# Side-chain changes in an antibody Fv against a GIY-YIG domain-containing protein

The starting design is an antibody Fv modelled against a GIY-YIG domain-containing protein from Nitrosopumilales. All structures and binding outcomes here are computed, not measured. HC and LC denote the binder's heavy and light chains, each numbered sequentially.

Target: MPNNEWSEWFDFNQELLSKIPQVPGVYMMHKNMKILFIGCSENIKKSIDEDKSKECISKASRFRYKEDEYYEKSKNELIENYKKRHEGNFPECMK

Starting design: VH: QVQLQQPGTDLVKPGASVKLSCKASGYTSTNVYLHWVKQRPGQGLEWIGNILPRNGRVNQNEKFKNKATLTVDKSSSTAYMHLSSLTSEDSAVYYCAITERRVLYWGQGTTLTVSS VL: DIVMTQSQKFMSTSVGDRVSVTCKASQNIGKSVAWYQQKPGQSPKALIYSASNRASGVPDRFTGSGSGTDFTLTISDVQSEDLTEYFCEQNYERPHTFGGGTKLEIK

Backbone model:
Amino acid sequence: MPNNEWSEWFDFNQELLSKIPQVPGVYMMHKNMKILFIGCSENIKKSIDEDKSKECISKASRFRYKEDEYYEKSKNELIENYKKRHEGNFPECMK
Amino acid sequence: QVQLQQPGTDLVKPGASVKLSCKASGYTSTNVYLHWVKQRPGQGLEWIGNILPRNGRVNQNEKFKNKATLTVDKSSSTAYMHLSSLTSEDSAVYYCAITERRVLYWGQGTTLTVSS
Amino acid sequence: DIVMTQSQKFMSTSVGDRVSVTCKASQNIGKSVAWYQQKPGQSPKALIYSASNRASGVPDRFTGSGSGTDFTLTISDVQSEDLTEYFCEQNYERPHTFGGGTKLEIK
Repeated sequence: MPNNEWSEWFDFNQELLSKIPQVPGVYMMHKNMKILFIGCSENIKKSIDEDKSKECISKASRFRYKEDEYYEKSKNELIENYKKRHEGNFPECMK
Repeated sequence: QVQLQQPGTDLVKPGASVKLSCKASGYTSTNVYLHWVKQRPGQGLEWIGNILPRNGRVNQNEKFKNKATLTVDKSSSTAYMHLSSLTSEDSAVYYCAITERRVLYWGQGTTLTVSS
Repeated sequence: DIVMTQSQKFMSTSVGDRVSVTCKASQNIGKSVAWYQQKPGQSPKALIYSASNRASGVPDRFTGSGSGTDFTLTISDVQSEDLTEYFCEQNYERPHTFGGGTKLEIK
């Protein structure tokens, strides 16, 4: 996977989850083309695995990720872009 | 724990170039960013940039764009910083450091003196 | 560039006291702050990451707090070996930037 490019959208299954690299970065989850959650961490493999089972986030059908050393800034930018397109609202699972 | 080995001192003439080395010993993942930081008395610390050994990707402070070039030799676990067109302003202690859990673990530093 | 300001260059304290070193960012940087200790003639030593987490081997008397723009390193039960220099780093964006440092000295 190229650095600083988004992965493909993946279904939540064990084979695809095993391919997530243990790197800092950002990730997203959606259902029906609607972003439900935007996250970031030091280890996106660990965080996606932990987050996928949370009550709201478990509704998501797909995820994608991007390696990013400056992931807190990148997450903030992703959230601001979401809010611009959605009347200032946060993604459903971030409230 | 990883240890970073840097030569203690280097003396060079103005106008020359120098290649500073930083050798990692112990366990080191190629997914760990290696940073270079400049420290001058009274000037504080300046981040020069970092490099990811896995793919050679460099993030660099624009201030050092035409001064420093960062490379890595994965086979020897050694990172290099090439400094060009040296002046007295380049006299400093240069640290290499690795990121672990969003904090830097520093080498001992190389004291570079640029003098005629 | 994000400016990290440590407004007090020197602070006086006594062994056994509690002291707080502050660092202010020029913009909101979440928790993207690390703290370092540097003794004269030595390289910096990691203390705190992500604003509030102690690095490995750092004594419990060192605690970090804050988010956004205002960050604090607190040393409780100050020891004689703690009377040295401390500085913050932001790693929110490149270039990484550092505070100017705060030297703790005996009162």

The heavy chain lies mainly against target loops. HC Y33 packs on target E69, HC N50 hydrogen-bonds to it, HC R54 forms a salt bridge with target E67, and HC R57 rests on target N3 and N4. HC R102 reaches target E42, Y71 and E72. The light chain covers target Y70 and the helix bearing E72, K73 and N76.

## Candidate 1

HC N55T + HC N59D + LC Y92T is assessed, and the binder is predicted to fall far short of the starting design. No reliable pose emerges. In CDR-L3, LC Y92 originally packs on target E72 and K73 and hydrogen-bonds to N76, a span threonine probably cannot cover. In CDR-H2, HC N55 has no stable contact, while HC D59 would put negative charge near target E69.

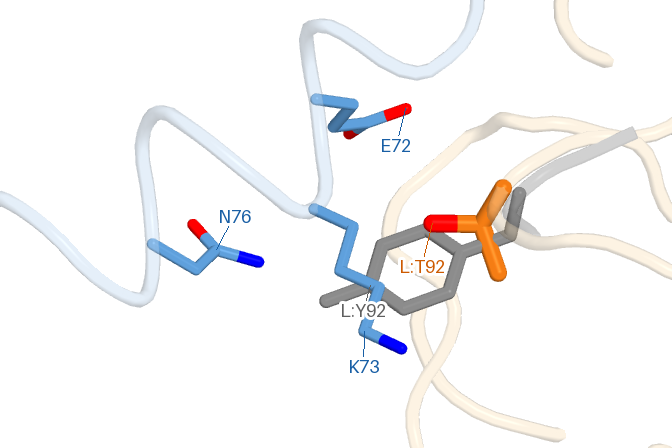
LC Y92T overlaid on the earlier pose, with the old side chain gray, the new one orange, and target E72, K73 and N76 blue. Dashes in these pictures mark polar contacts in a single prediction; the text counts only contacts that most of the models share.

## Candidate 2

HC Y33H + HC N50Y + LC E93N is computed to be strongly affinity-reducing. Its placement is uncertain, so only the original contacts guide interpretation. Both HC changes alter residues that hold target E69, shrinking a ring in CDR-H1 and replacing a compact amide in CDR-H2. Neutral LC N93 also cannot keep the glutamate's salt bridge to target K73.

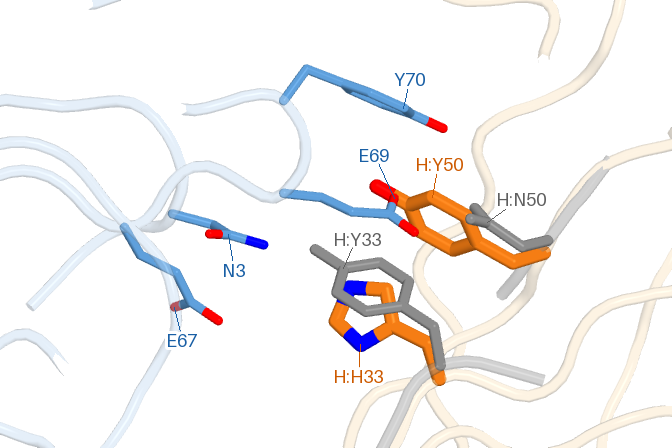
HC Y33H + HC N50Y superposed on the earlier pose, beside target N3, E67, E69 and Y70.

## Candidate 3

Carrying HC R54K + LC Y92E + LC R94Y, the binder is predicted to bind far worse than the starting design. It finds no dependable position. Lysine keeps the charge of HC R54 but may pair less well with target E67. LC E92 trades an aromatic ring for an acid beside target E72, and LC Y94 replaces a flexible side chain lying on target Y70.

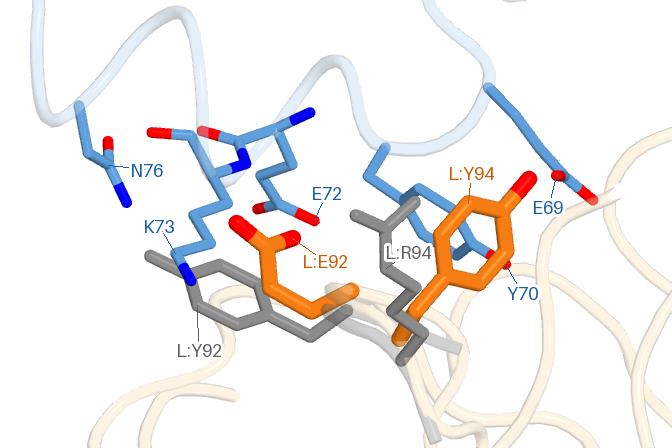
LC Y92E + LC R94Y placed on the earlier pose, with target E69, Y70, E72, K73 and N76.

## Candidate 4

The HC N59Y + LC G30E + LC Y92D variant is expected to associate far less readily than the starting design. Its pose is again unresolved. HC N59 only grazes target E69, as LC G30 in CDR-L1 does target E72. Both LC changes introduce acids near E72, so repulsion may compound the loss of the LC Y92 ring.

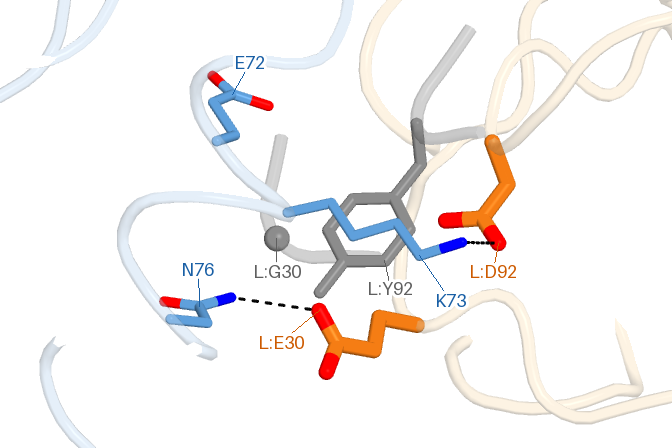
LC Y92D + LC G30E with target E72, K73 and N76.

## Candidate 5

The predicted affinity of HC R101G + LC G30S + LC R94P rises above that of the starting design. LC P94 preserves the arginine's packing on target Y70 and may stiffen CDR-L3. HC G101 gives up only a marginal CDR-H3 contact with target E42, and LC S30 lightly touches target E72 and N76.

HC N50 gains a hydrogen bond to target Y70, although LC K31 and S32 lose backbone hydrogen bonds to target E72. No single change can be credited, and all three carry forward as the best design so far.

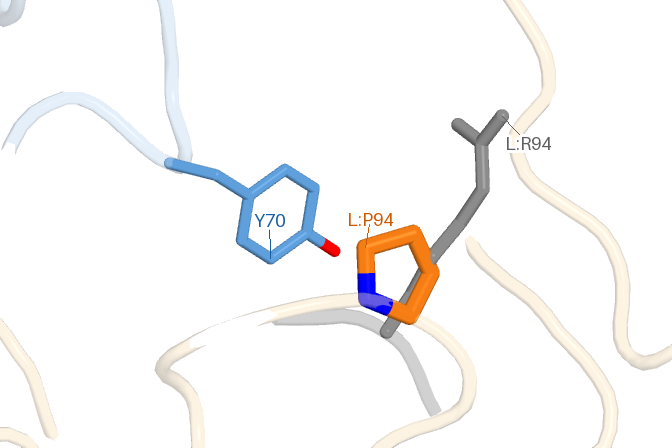
LC R94P beside target Y70.

## Candidate 6

With HC N55T + LC Y92A + LC H96Y under evaluation, the result is a far looser predicted binder than the best design so far. No trustworthy pose is obtained. Alanine removes the ring and hydroxyl with which LC Y92 engages the target helix. LC H96 packs on and hydrogen-bonds to target Y70, where a larger tyrosine may not fit. HC N55 only brushes target N3.

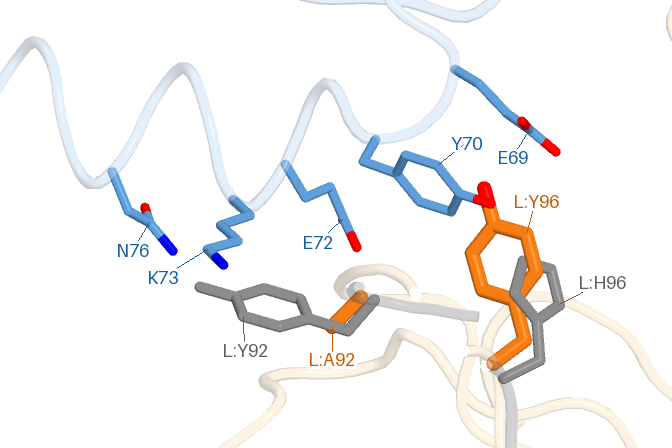
LC Y92A + LC H96Y overlaid on the earlier pose, with target E69, Y70, E72, K73 and N76.

## Candidate 7

HC R54W + HC R102K + LC S32K is assessed, and the modelled binder underperforms the best design so far. HC W54 packs on target P21 and V23 but forfeits the E67 salt bridge. HC K102 keeps only its packing on target E42, losing Y71 and the E72 salt bridge. LC K32 packs on target E72 and hydrogen-bonds to Y71 instead.

HC Y33 and L52 pick up target E67, while HC N50 loses its bond to target E69. The new contacts apparently fail to repay the lost charge pairing.

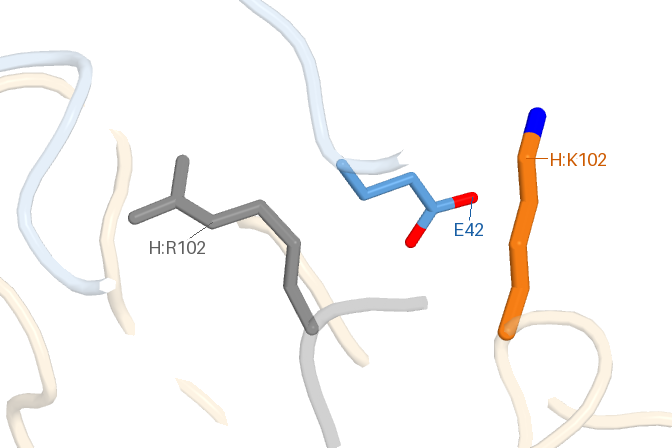
HC R102K beside target E42, with the old binder laid onto the new pose.

## Candidate 8

HC N31V + HC V58I + LC K31S is computed to be affinity-enhancing relative to the best design so far. In CDR-H1, HC N31 only skims target V23, whereas valine packs on both V23 and P24, plausibly a better match for this nonpolar patch. HC position 58 makes no stable contact in either form.

LC S31 and S32 make backbone hydrogen bonds to target E72, and LC S30 packs against it. HC R102 loses its packing on target Y71 and its E72 salt bridge, pairing with E42 in this design. All three changes carry forward.

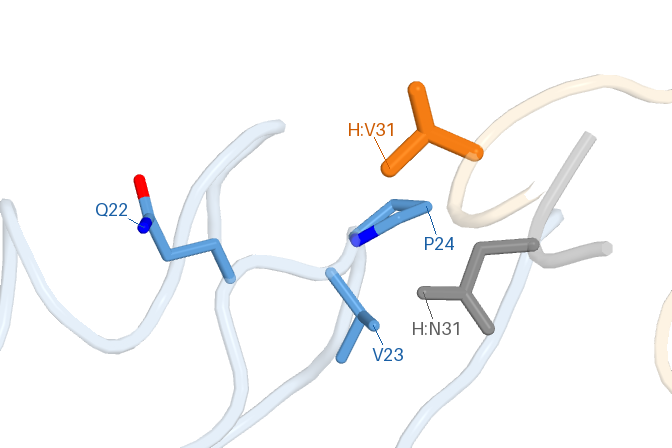
HC N31V with target Q22, V23 and P24.

## Candidate 9

Carrying HC L34F + HC T99N + LC S52T, the binder is predicted to bind about as well as the best design so far. These positions, in CDR-H1, CDR-H3 and CDR-L2 respectively, have no persistent target contact before or after, which probably explains the tolerance. The changes are not retained.

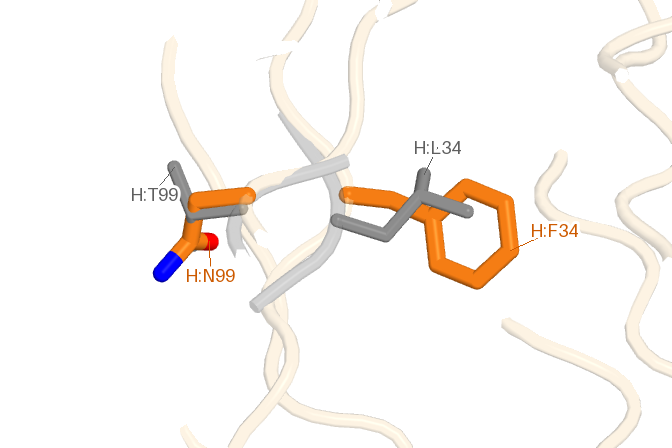
HC T99N + HC L34F, with no target residue near enough to draw.

## Candidate 10

The HC V31N + LC S30G + LC S31K variant is expected to associate less readily than the best design so far. These reversions weaken packing on target V23, P24 and E72 and remove the LC S30 hydrogen bond to target N76. LC K31 still makes the backbone bond to E72, so that bond does not require serine.

HC N59 also loses a hydrogen bond to target E69, and HC R102 its E42 salt bridge. The result supports the three replaced residues as a group.

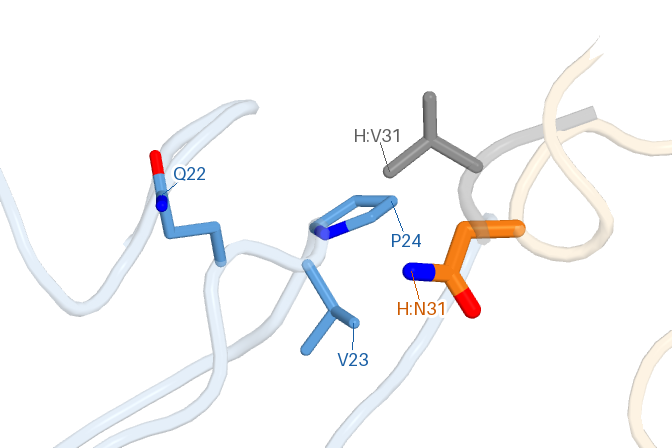
HC V31N with target Q22, V23 and P24.

## Candidate 11

The predicted affinity of HC V31Y + HC R57L + LC E93M sinks below that of the best design so far. HC Y31 packs on target V23 but misses P24, suggesting that extra bulk does not help there. HC L57 cannot reproduce the arginine's hydrogen bond to the target N3 backbone. LC M93 still packs on target K73 but lacks the charge for a salt bridge.

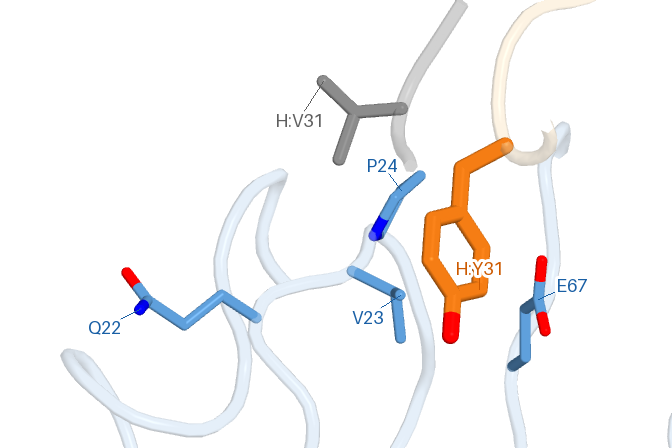
HC V31Y with target Q22, V23, P24 and E67.

## Candidate 12

With HC Y33K + LC S30L + LC S31H under evaluation, the result is a far looser predicted binder than the best design so far. The pose shifts. HC K33 leaves target E69 for the W6 backbone, while LC L30 and H31 leave target E72 for E77 and Y70, respectively. Hydrogen bonds from HC N50 to target Y70 and HC N59 to target E69 disappear. Losing the HC ring or enlarging the LC serines could each displace the binder.

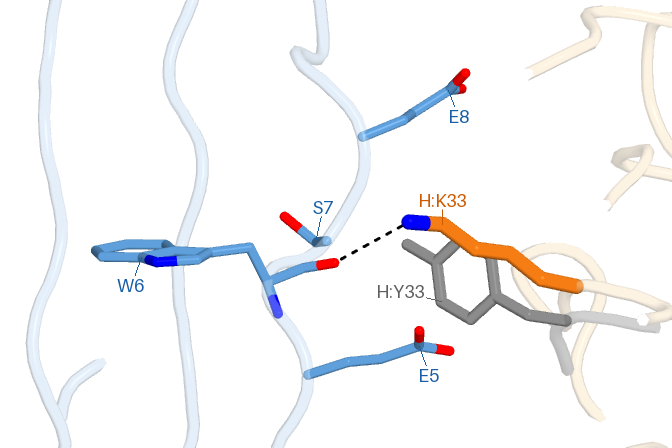
HC Y33K with target E5, W6, S7 and E8, the old binder laid onto the new pose.

## Candidate 13

HC N50A + LC S32A + LC Y92L is assessed, and the modelled binder falls far short of the best design so far. HC A50 loses the hydrogen bonds to target E69 and Y70, and LC A32 those to target E72. LC L92 still packs on target E72 and K73 but cannot bond to N76. Neighboring LC S30 and S31 also lose their hold on E72. Nonpolar packing alone seems insufficient on this polar surface.

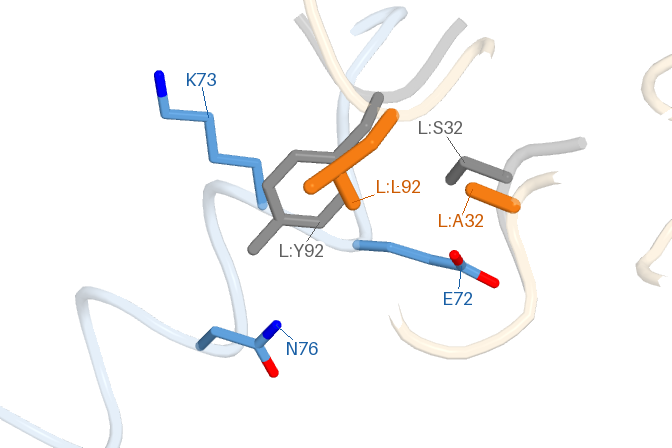
LC Y92L + LC S32A with target E72, K73 and N76.

## Candidate 14

HC N55Y + HC R57K + LC S30I is computed to be affinity-reducing relative to the best design so far. HC Y55 improves packing on target N3, and HC K57 exchanges the N3 backbone hydrogen bond for one to target N4. LC I30 keeps its packing on target E72 but loses the N76 bond. The salt bridges from HC R54 to target E67 and HC R102 to target E42 also break, probably outweighing the local gains.

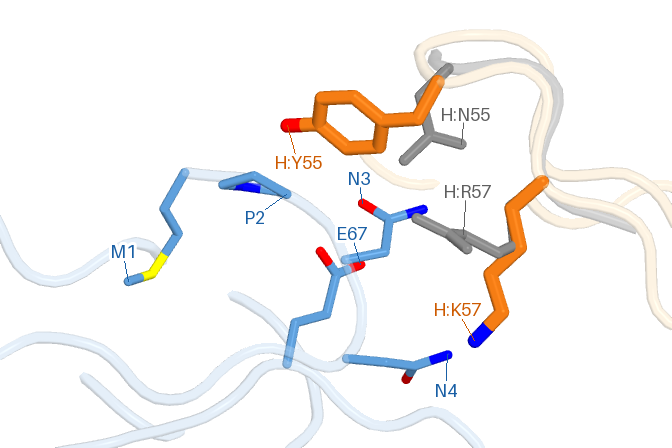
HC R57K + HC N55Y with target M1, P2, N3, N4 and E67.

## Candidate 15

Carrying HC L52V + HC R57Q + HC R102Y, the binder is predicted to bind worse than the best design so far. HC V52 loses faint contacts with target N3 and E67, and the shorter HC Q57 only grazes target N3 and N4. HC Y102 packs on target E42 without a salt bridge. Removing two arginines plausibly suits this acidic surface poorly, even though HC R54 gains a hydrogen bond to target N3.

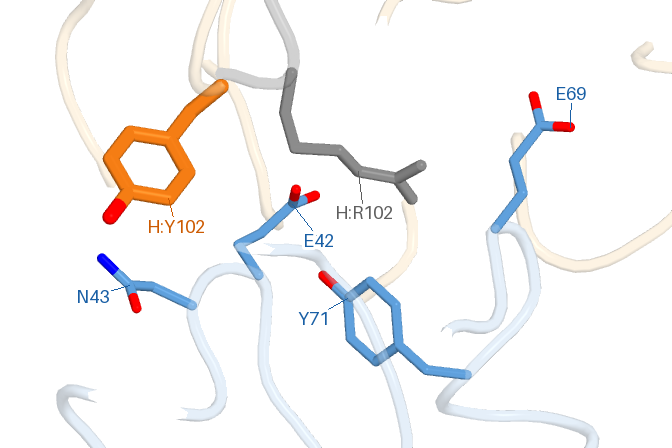
HC R102Y with target E42, N43, E69 and Y71.

## The final design and the target's preferences

Candidate 8 is the overall best, combining HC N31V + HC V58I + HC R101G + LC G30S + LC K31S + LC R94P. It is predicted to bind far better than the starting design, with a confidently modelled interface.

Final design: VH: QVQLQQPGTDLVKPGASVKLSCKASGYTSTVVYLHWVKQRPGQGLEWIGNILPRNGRINQNEKFKNKATLTVDKSSSTAYMHLSSLTSEDSAVYYCAITEGRVLYWGQGTTLTVSS VL: DIVMTQSQKFMSTSVGDRVSVTCKASQNISSSVAWYQQKPGQSPKALIYSASNRASGVPDRFTGSGSGTDFTLTISDVQSEDLTEYFCEQNYEPPHTFGGGTKLEIK

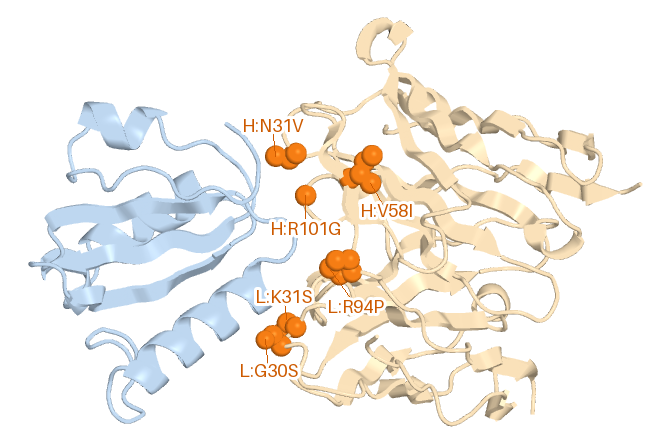
The final complex, with the target pale blue, the binder pale orange and side chains differing from the start as orange spheres.

Because changes always come in groups, preferences at individual positions are inferences. Around target E69 and Y70, the predictions favor an aromatic HC Y33, hydrogen-bonding HC N50 and N59, and compact rings at LC P94 and H96. Along the target helix, they favor small polar serines at LC 30–32, an acidic LC E93 opposite K73, and LC Y92, which supplies both packing and a hydroxyl for N76. Every candidate replacing that tyrosine fares far worse.

Elsewhere, the predictions favor arginines at HC 54, 57 and 102, facing target E67, the N3 backbone and E42, and a small hydrophobic HC V31 on target V23 and P24. They disfavor added acids near target E69 or E72, bulky replacements for the CDR-L1 serines, and trading hydrogen bonds or salt bridges for packing alone.